Side-chain edits in a minibinder against a bacterial peptidase-domain protein

The target, a Peptidase S24/S26A/S26B/S26C domain-containing protein: METLEEAVRRLIKSSYGSVSKFSDVIGIPATSIYSALDRGLANTRTELTDKIYRELNIDWETARLDDDFRELKLKSQTANQFFDCPLYGSIAAGTPIEMIEIEDTFPIPSEMHARYPKAFLLRIKGESMNRVLPNGCMALVDPCETIEYDGEPYAVCVNGYDATVKRVRALANGFKLVPDSTDPTYKPVVYDYGVEGTEVITVIGRVVWYCVPFDWSF

The starting binder, 68 residues long: QSKSELLKGKSLLKIVKKVRKKIEKYLKEEGIEGQFLLNVDPIAENIYEANVYDTKNGIAYEVEVTVK

Folding the sequences together gives this model.
């Protein structure tokens, strides 16, 4: 990744065309901007550097901390195609999926659709699975009726009501639904069908992937 | 190691937010515009695979991100 000074020079050029035009916008002499860039920005924080950062939308703490992080490595860049996948806000047991109203369609990578051709997207709400499924994400759910991968995340309905996602363990006569959360107030729940009044768990499908759009607010 | 074990008690939401911020900065700096989807998975301690899908331009970026 480029240095902070290289990034500032590039952003000035791309956004303003020249240091001279940028100088006019922020009210700092171009010679002072060139001098700051030549000396280095990361070593000192001044009113001048703060004006530059503010105008370019550079976070001072991020700009300083970038020297301490391993940045990104672009590993590949490939052409990709997308499939418009149905997105559901809620799913109840007992209704065929094709009869349930979709919230929208949303593009997923075509290789995900090829691997899971019957999968659909389910919007995730809440923090009960936040170690593996961010609140507000879209989970790709591959339909199934059984727990083939014990302890993995599944979409399930409790008493046929709106699907939720939990880690699911099969029991001899029931299920254990286990949250995967940083919030310890989320507790595992055992559904033992040997106990009178136990709610019925219906398996909807396995969570096989997730995504967020960049404009998604968390 | 499972995803939960690699996260070592961290929230994937918090990690996704950090990774998205770094990737957004990179895309802006490169002058890349598009409509992006993000998937982030831990692959080792403090190392994440970010798959960035530009649905407008038909491009997938595979990015390795280290977060301290």
């Amino acid at each position: 990744m480029e240095t902070l000074e290289e990034a500032v020079r590039r952003l000035i050029k791309s956004s303003y065309g020249s240091v001279s035009k940028f100088s006019d916008v922020i009210g700092i002499p171009a010679t002072s901007i060139y001098s700051a860039l030549d000396r280095g920005l990361a070593n000192t924080r001044t009113e001048l550097t703060d004006k530059i950062y503010r105008e370019l939308n550079i976070d001072w703490e991020t700009a300083r901390l970038d020297d301490d992080f391993r940045e990104l490595k672009l590993k590949s860049q490939t052409a990709n195609q997308f499939f418009d996948c149905p997105l559901y806000g809620s799913i109840a047991a007992g209704t065929p999926i094709e009869m349930i109203e979709i919230e929208d369609t949303f593009p997923i990578p075509s290789e995900m659709h090829a691997r899971y051709p019957k999968a659909f997207l389910l919007r995730i709400k809440g923090e009960s699975m936040n170690r593996v499924l961010p609140n507000g994400c879209m989970a790709l759910v591959d339909p199934c009726e059984t727990i083939e991968y014990d302890g993995e995340p599944y979409a399930v309905c409790v008493n046929g009501y709106d699907a939720t996602v939990k880690r699911v363990r099969a029991l001899a006569n029931g299920f254990k639904l286990v949250p995967d959360s940083t919030d310890p107030t989320y507790k595992p729940v055992v559904y033992d069908y040997g106990v009178e009044g136990t709610e019925v768990i219906t398996v909807i499908g396995r969570v096989v992937w997730y995504c967020v759009p960049f404009d998604w607010s968390f | 190691q499972s995803k939960s074990e690699l996260l070592k008690g961290k929230s994937l939401l918090k990690i996704v937010k950090k990774v998205r911020k770094k990737i957004e900065k990179y895309l802006k700096e490169e002058g890349i515009e598009g409509q992006f989807l993000l998937n982030v998975d831990p692959i080792a301690e403090n190392i994440y695979e970010a798959n960035v899908y530009d649905t407008k331009n038909g491009i997938a970026y595979e990015v390795e991100v280290t977060v301290k």

The binder's first strand pairs with target Y210 to F214, and its third strand runs along target K73 to N80. Its second helix lies against target P134, F214 and F69. All structures and effects described here are computed predictions about this interface, not measurements. Each mutant is built on and compared with the current lead, initially the starting binder.

What are K17R, K22R and F36H together predicted to do to affinity?

Result: Reduce it. On the second helix, R17 adds a hydrogen bond to target F218, and R22 trades a salt bridge with target E71 for one with D66. On the first strand, H36 still touches target F214 but loses its backbone bond there, which may outweigh the gains.

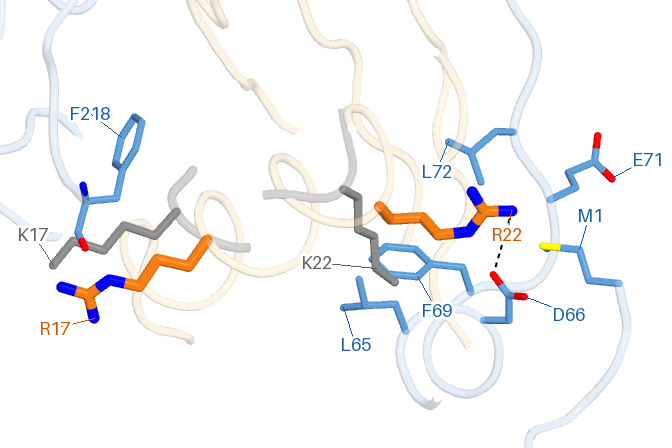
K22R and K17R near target D66, E71 and F218, with old side chains gray, new ones orange and target residues blue. Dashes in these pictures mark polar contacts in a single prediction; some don't hold up in repeat predictions, and the text doesn't count them.

What is the expected affinity change for R20W?

Result: None to speak of. Tryptophan keeps this helix position against target F214 but gives up arginine's hydrogen bonds to the F214 and W216 backbone, suggesting that those bonds are dispensable. The edit is not kept.

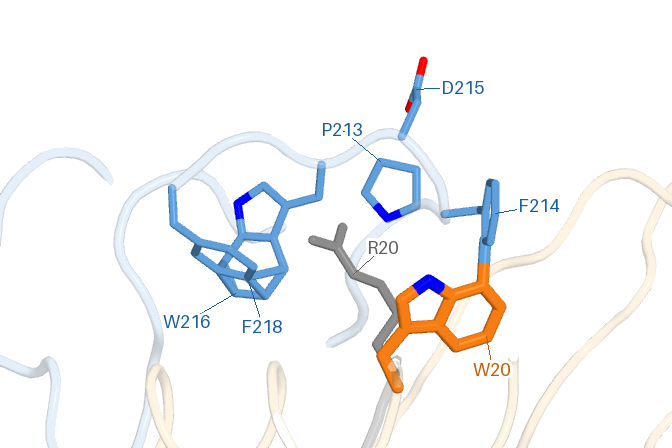
R20W beside target F214 and W216.

What happens to modelled affinity when S4K, L38F and V40I are introduced?

Result: It holds steady, and the current lead stays. On the first helix, K4 loses serine's hydrogen bonds to target R167 and D180 and brings like charge near R167. On the first strand, F38 and I40 preserve the backbone bonds to target V212 and Y210, so larger hydrophobic residues seem to fit.

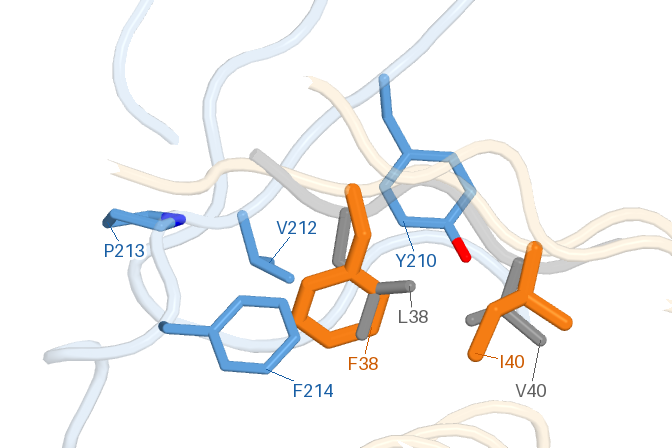
L38F and V40I along target Y210, V212 and F214.

Assume F36L, L38H and E62Q are introduced. Is binding predicted to drop?

Result: Yes, sharply. The binder cannot be placed reliably, so its new contacts are unknown. Previously, F36 and L38 both pressed against target F214, while E62 paired with target K75 and S76. Disturbing the hydrophobic cluster around F214 is a plausible cause.

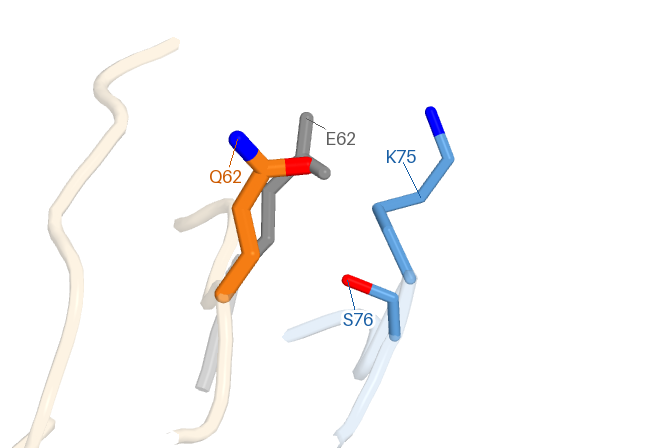
E62Q laid onto the earlier pose beside target K75 and S76.

What are L38P, Y53F and V65A expected to do to affinity?

Result: Reduce it greatly, with no trustworthy bound arrangement. In the current lead, Y53 meets target F82, P109 and W209, V65 only grazes the target, and L38 pairs with target V212. Proline lacks an amide hydrogen and suits strands poorly, making L38P the likeliest culprit.

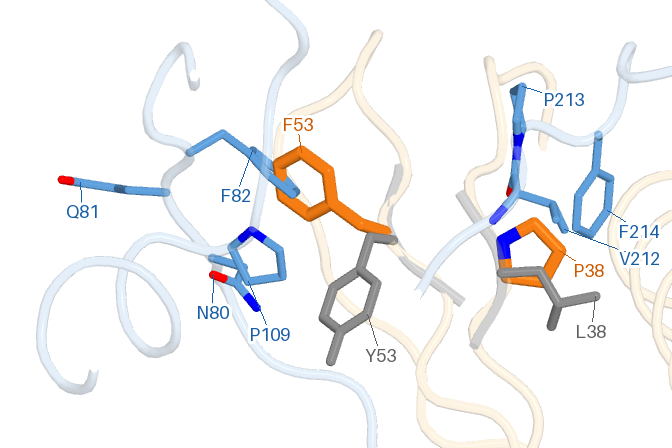
Y53F and L38P laid onto the earlier pose near target F82, P109 and V212.

What is the expected affinity change for E29F, F36W and D54T?

Result: A decrease. F29 gains a contact from the helix to target L65, while T54 loses a faint one with target F82. W36 retains its backbone bond but stops packing against target F214, perhaps because the larger ring fits badly.

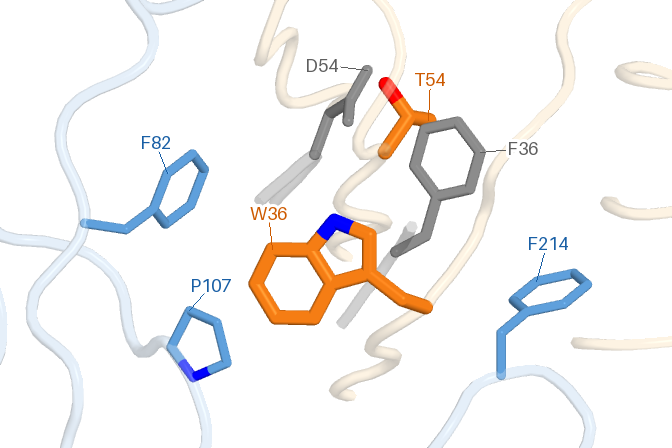
F36W and D54T with target F82, P107 and F214.

What happens to predicted affinity with K68R?

Result: It rises, and this mutant becomes the current lead. The binder's terminal lysine lay against target D68, near the like charge of R70, whereas arginine merely brushes target F69. These contacts do not clearly explain the gain.

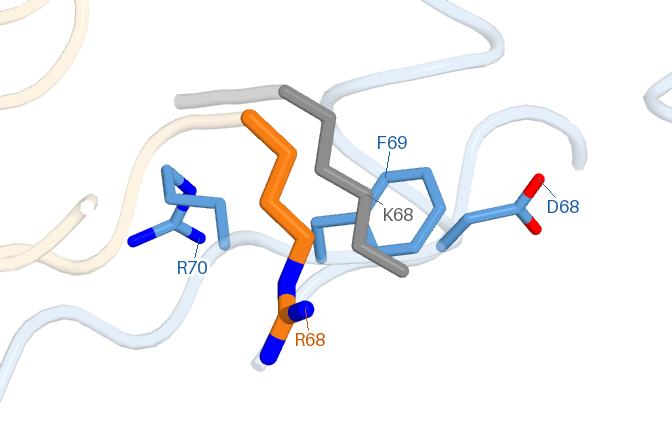
K68R near target D68, F69 and R70.

Assume R20M, K22P and L37Q are introduced. Is binding predicted to drop?

Result: No, it stays level, and the edits are set aside. M20 keeps contact with target F214 without arginine's hydrogen bonds, and position 22 shifts from target D66 to F69. Q37 exchanges contact with target P213 for a hydrogen bond to the P107 backbone. Proline usually strains a helix, so gains and losses may cancel.

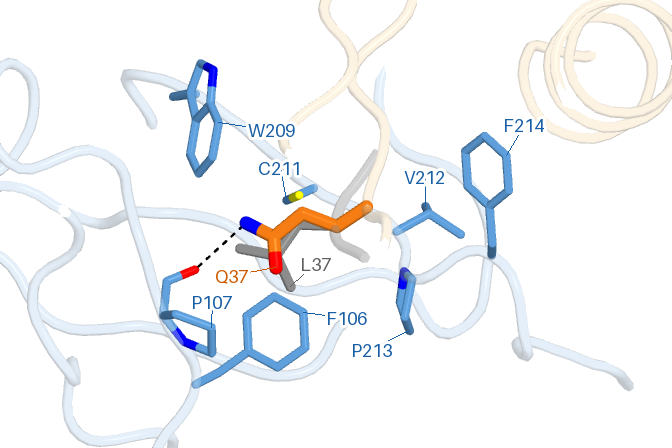
L37Q among target F106, P107 and P213.

What do N39D, D54S and T66K do to computed affinity?

Result: Reduce it greatly. K66 adds a salt bridge to target E71, and S54 remains peripheral. D39 gains a hydrogen bond to target W209 but loses one to the Y210 backbone. Aspartate cannot donate hydrogen bonds as asparagine does, and its charge may be costly at this strand pairing.

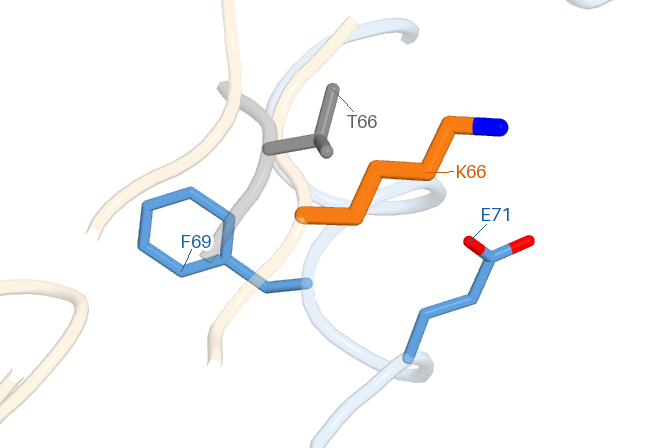
T66K beside target F69 and E71.

What is the expected affinity change for L12W, F36H and T55F?

Result: A large decrease. H36 and F55 keep their predecessors' contacts. At the start of the second helix, W12 picks up target R131 but loses the backbone bond to N130 and contact with Y210. Tryptophan may be too bulky here, though F36H could also contribute.

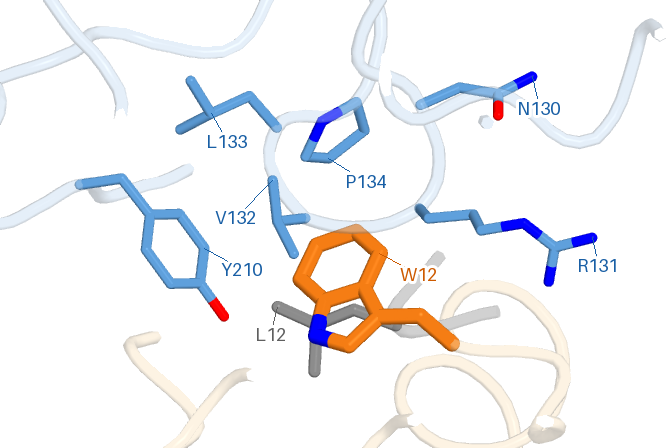
L12W among target N130, R131, P134 and Y210.

What happens to modelled affinity with L37H, V63F and V67M?

Result: It rises, and all three edits carry forward. H37 adds target P107 to its contacts with F106 and P213. On the third strand, F63 reaches target L74 as well as L72, and M67 meets target F69 where valine had no stable partner. Broader hydrophobic coverage probably helps.

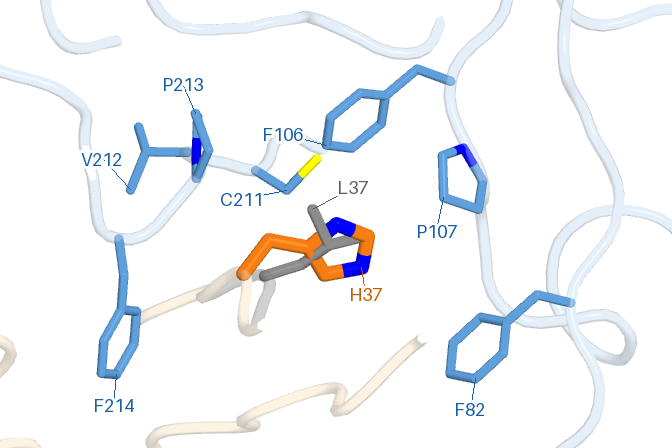
L37H near target F106, P107 and P213.

Assume L13T, K22R and H37V are introduced. Is binding predicted to drop?

Result: No, it is predicted to rise, making this the current lead. T13 keeps leucine's packing and adds a hydrogen bond to the backbone of target N135. R22 retains the salt bridge to target D66 and extends to L65. V37, a good strand former, keeps target F106 and trades P107 and P213 for C211. No single edit can be credited.

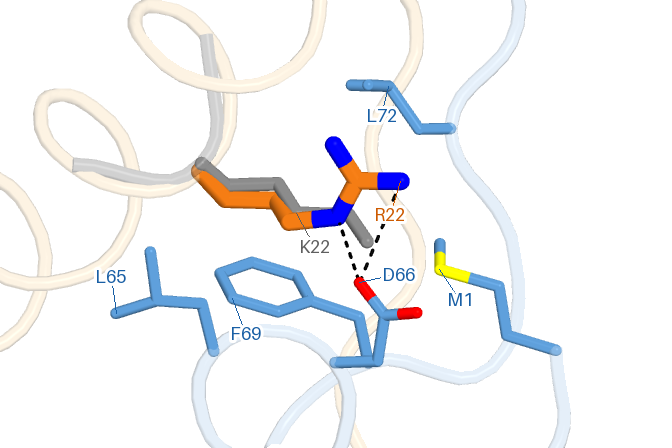
K22R among target L65, D66, F69 and L72.

What are G9Y, E24F and D54F predicted to do to affinity?

Result: Reduce it greatly. F24 touches target F214 as glutamate did, while Y9 and F54 hardly reach the target, so local contacts explain little. Elsewhere, binder K18 and V19 lose hold of target D68 and F69, possibly reflecting a shifted helix.

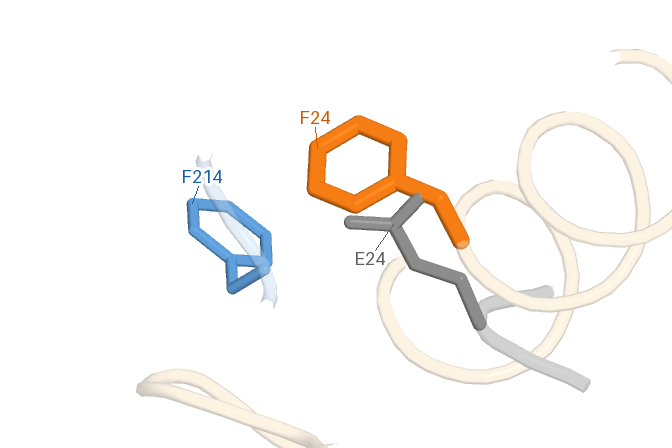
E24F beside target F214.

What is the expected affinity change for K18G, K21R and E64D?

Result: None to speak of, so the current lead stands. G18 loses the salt bridge to target D68, while R21 forms one with target D66, perhaps compensating. D64 preserves both the backbone pairing with target K73 and the salt bridge to K75.

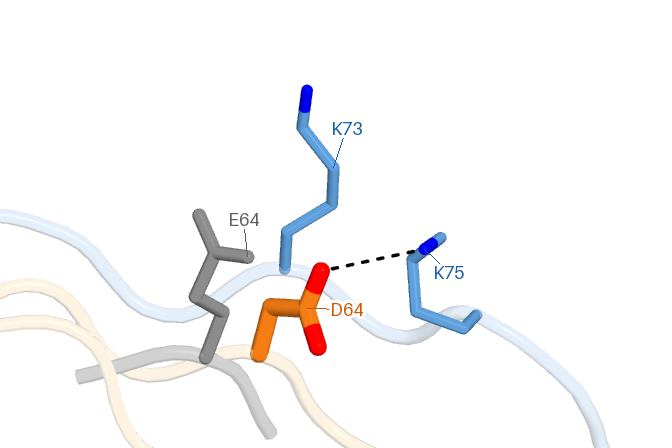
E64D beside target K73 and K75.

What happens to predicted affinity when A60S is introduced?

Result: It holds steady, and the edit is not kept. Serine maintains the backbone pairing with target T78 and adds a hydrogen bond to N80, which may only replace one with water.

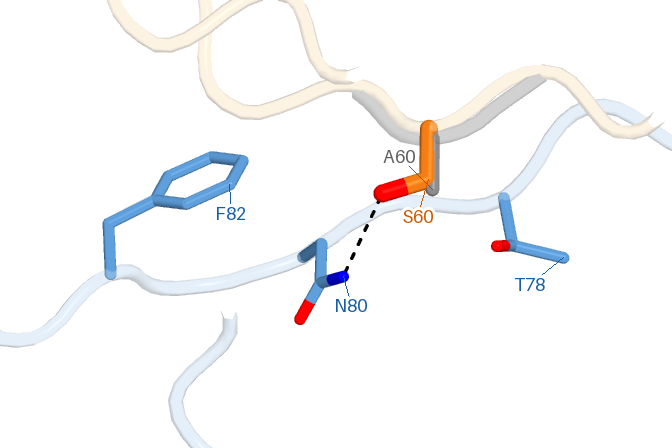
A60S near target T78, N80 and F82.

The best design overall carries L13T, K22R, L37V, V63F, V67M and K68R, and is predicted to bind far better than the start: QSKSELLKGKSLTKIVKKVRKRIEKYLKEEGIEGQFVLNVDPIAENIYEANVYDTKNGIAYEFEVTMR

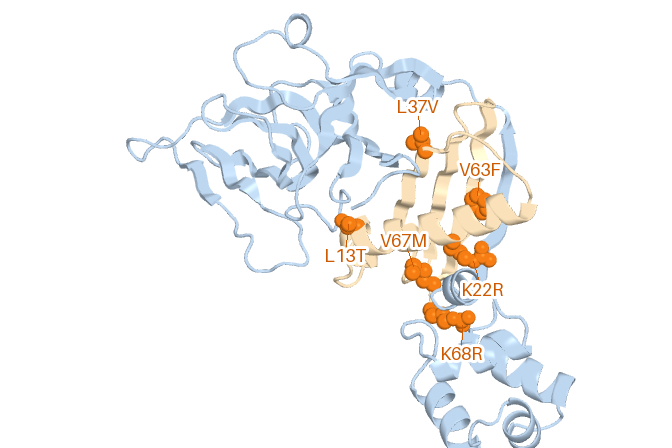
The final complex, with the target pale blue, the binder pale orange and side chains that differ from the start as orange spheres.

What does this target want from a binder? The predictions favor two paired strands, binder 36 to 40 and 58 to 66, with hydrophobic side chains around target F214. That means phenylalanine at binder position 36 and leucine or phenylalanine at 38, supported by asparagine at 39 and leucine at 12. They also favor arginine at 68 and, as parts of combined edits, larger hydrophobic residues at 63 and 67, threonine at 13, arginine at 22 and valine at 37. Positions 20, 37 and 60 appear tolerant, and extra hydrogen bonds do not reliably help.

The predictions argue against replacing binder F36 or D54, and against proline or histidine at 38, aspartate at 39 and tryptophan at 12. Each of these warnings is an inference from mutants carrying several edits.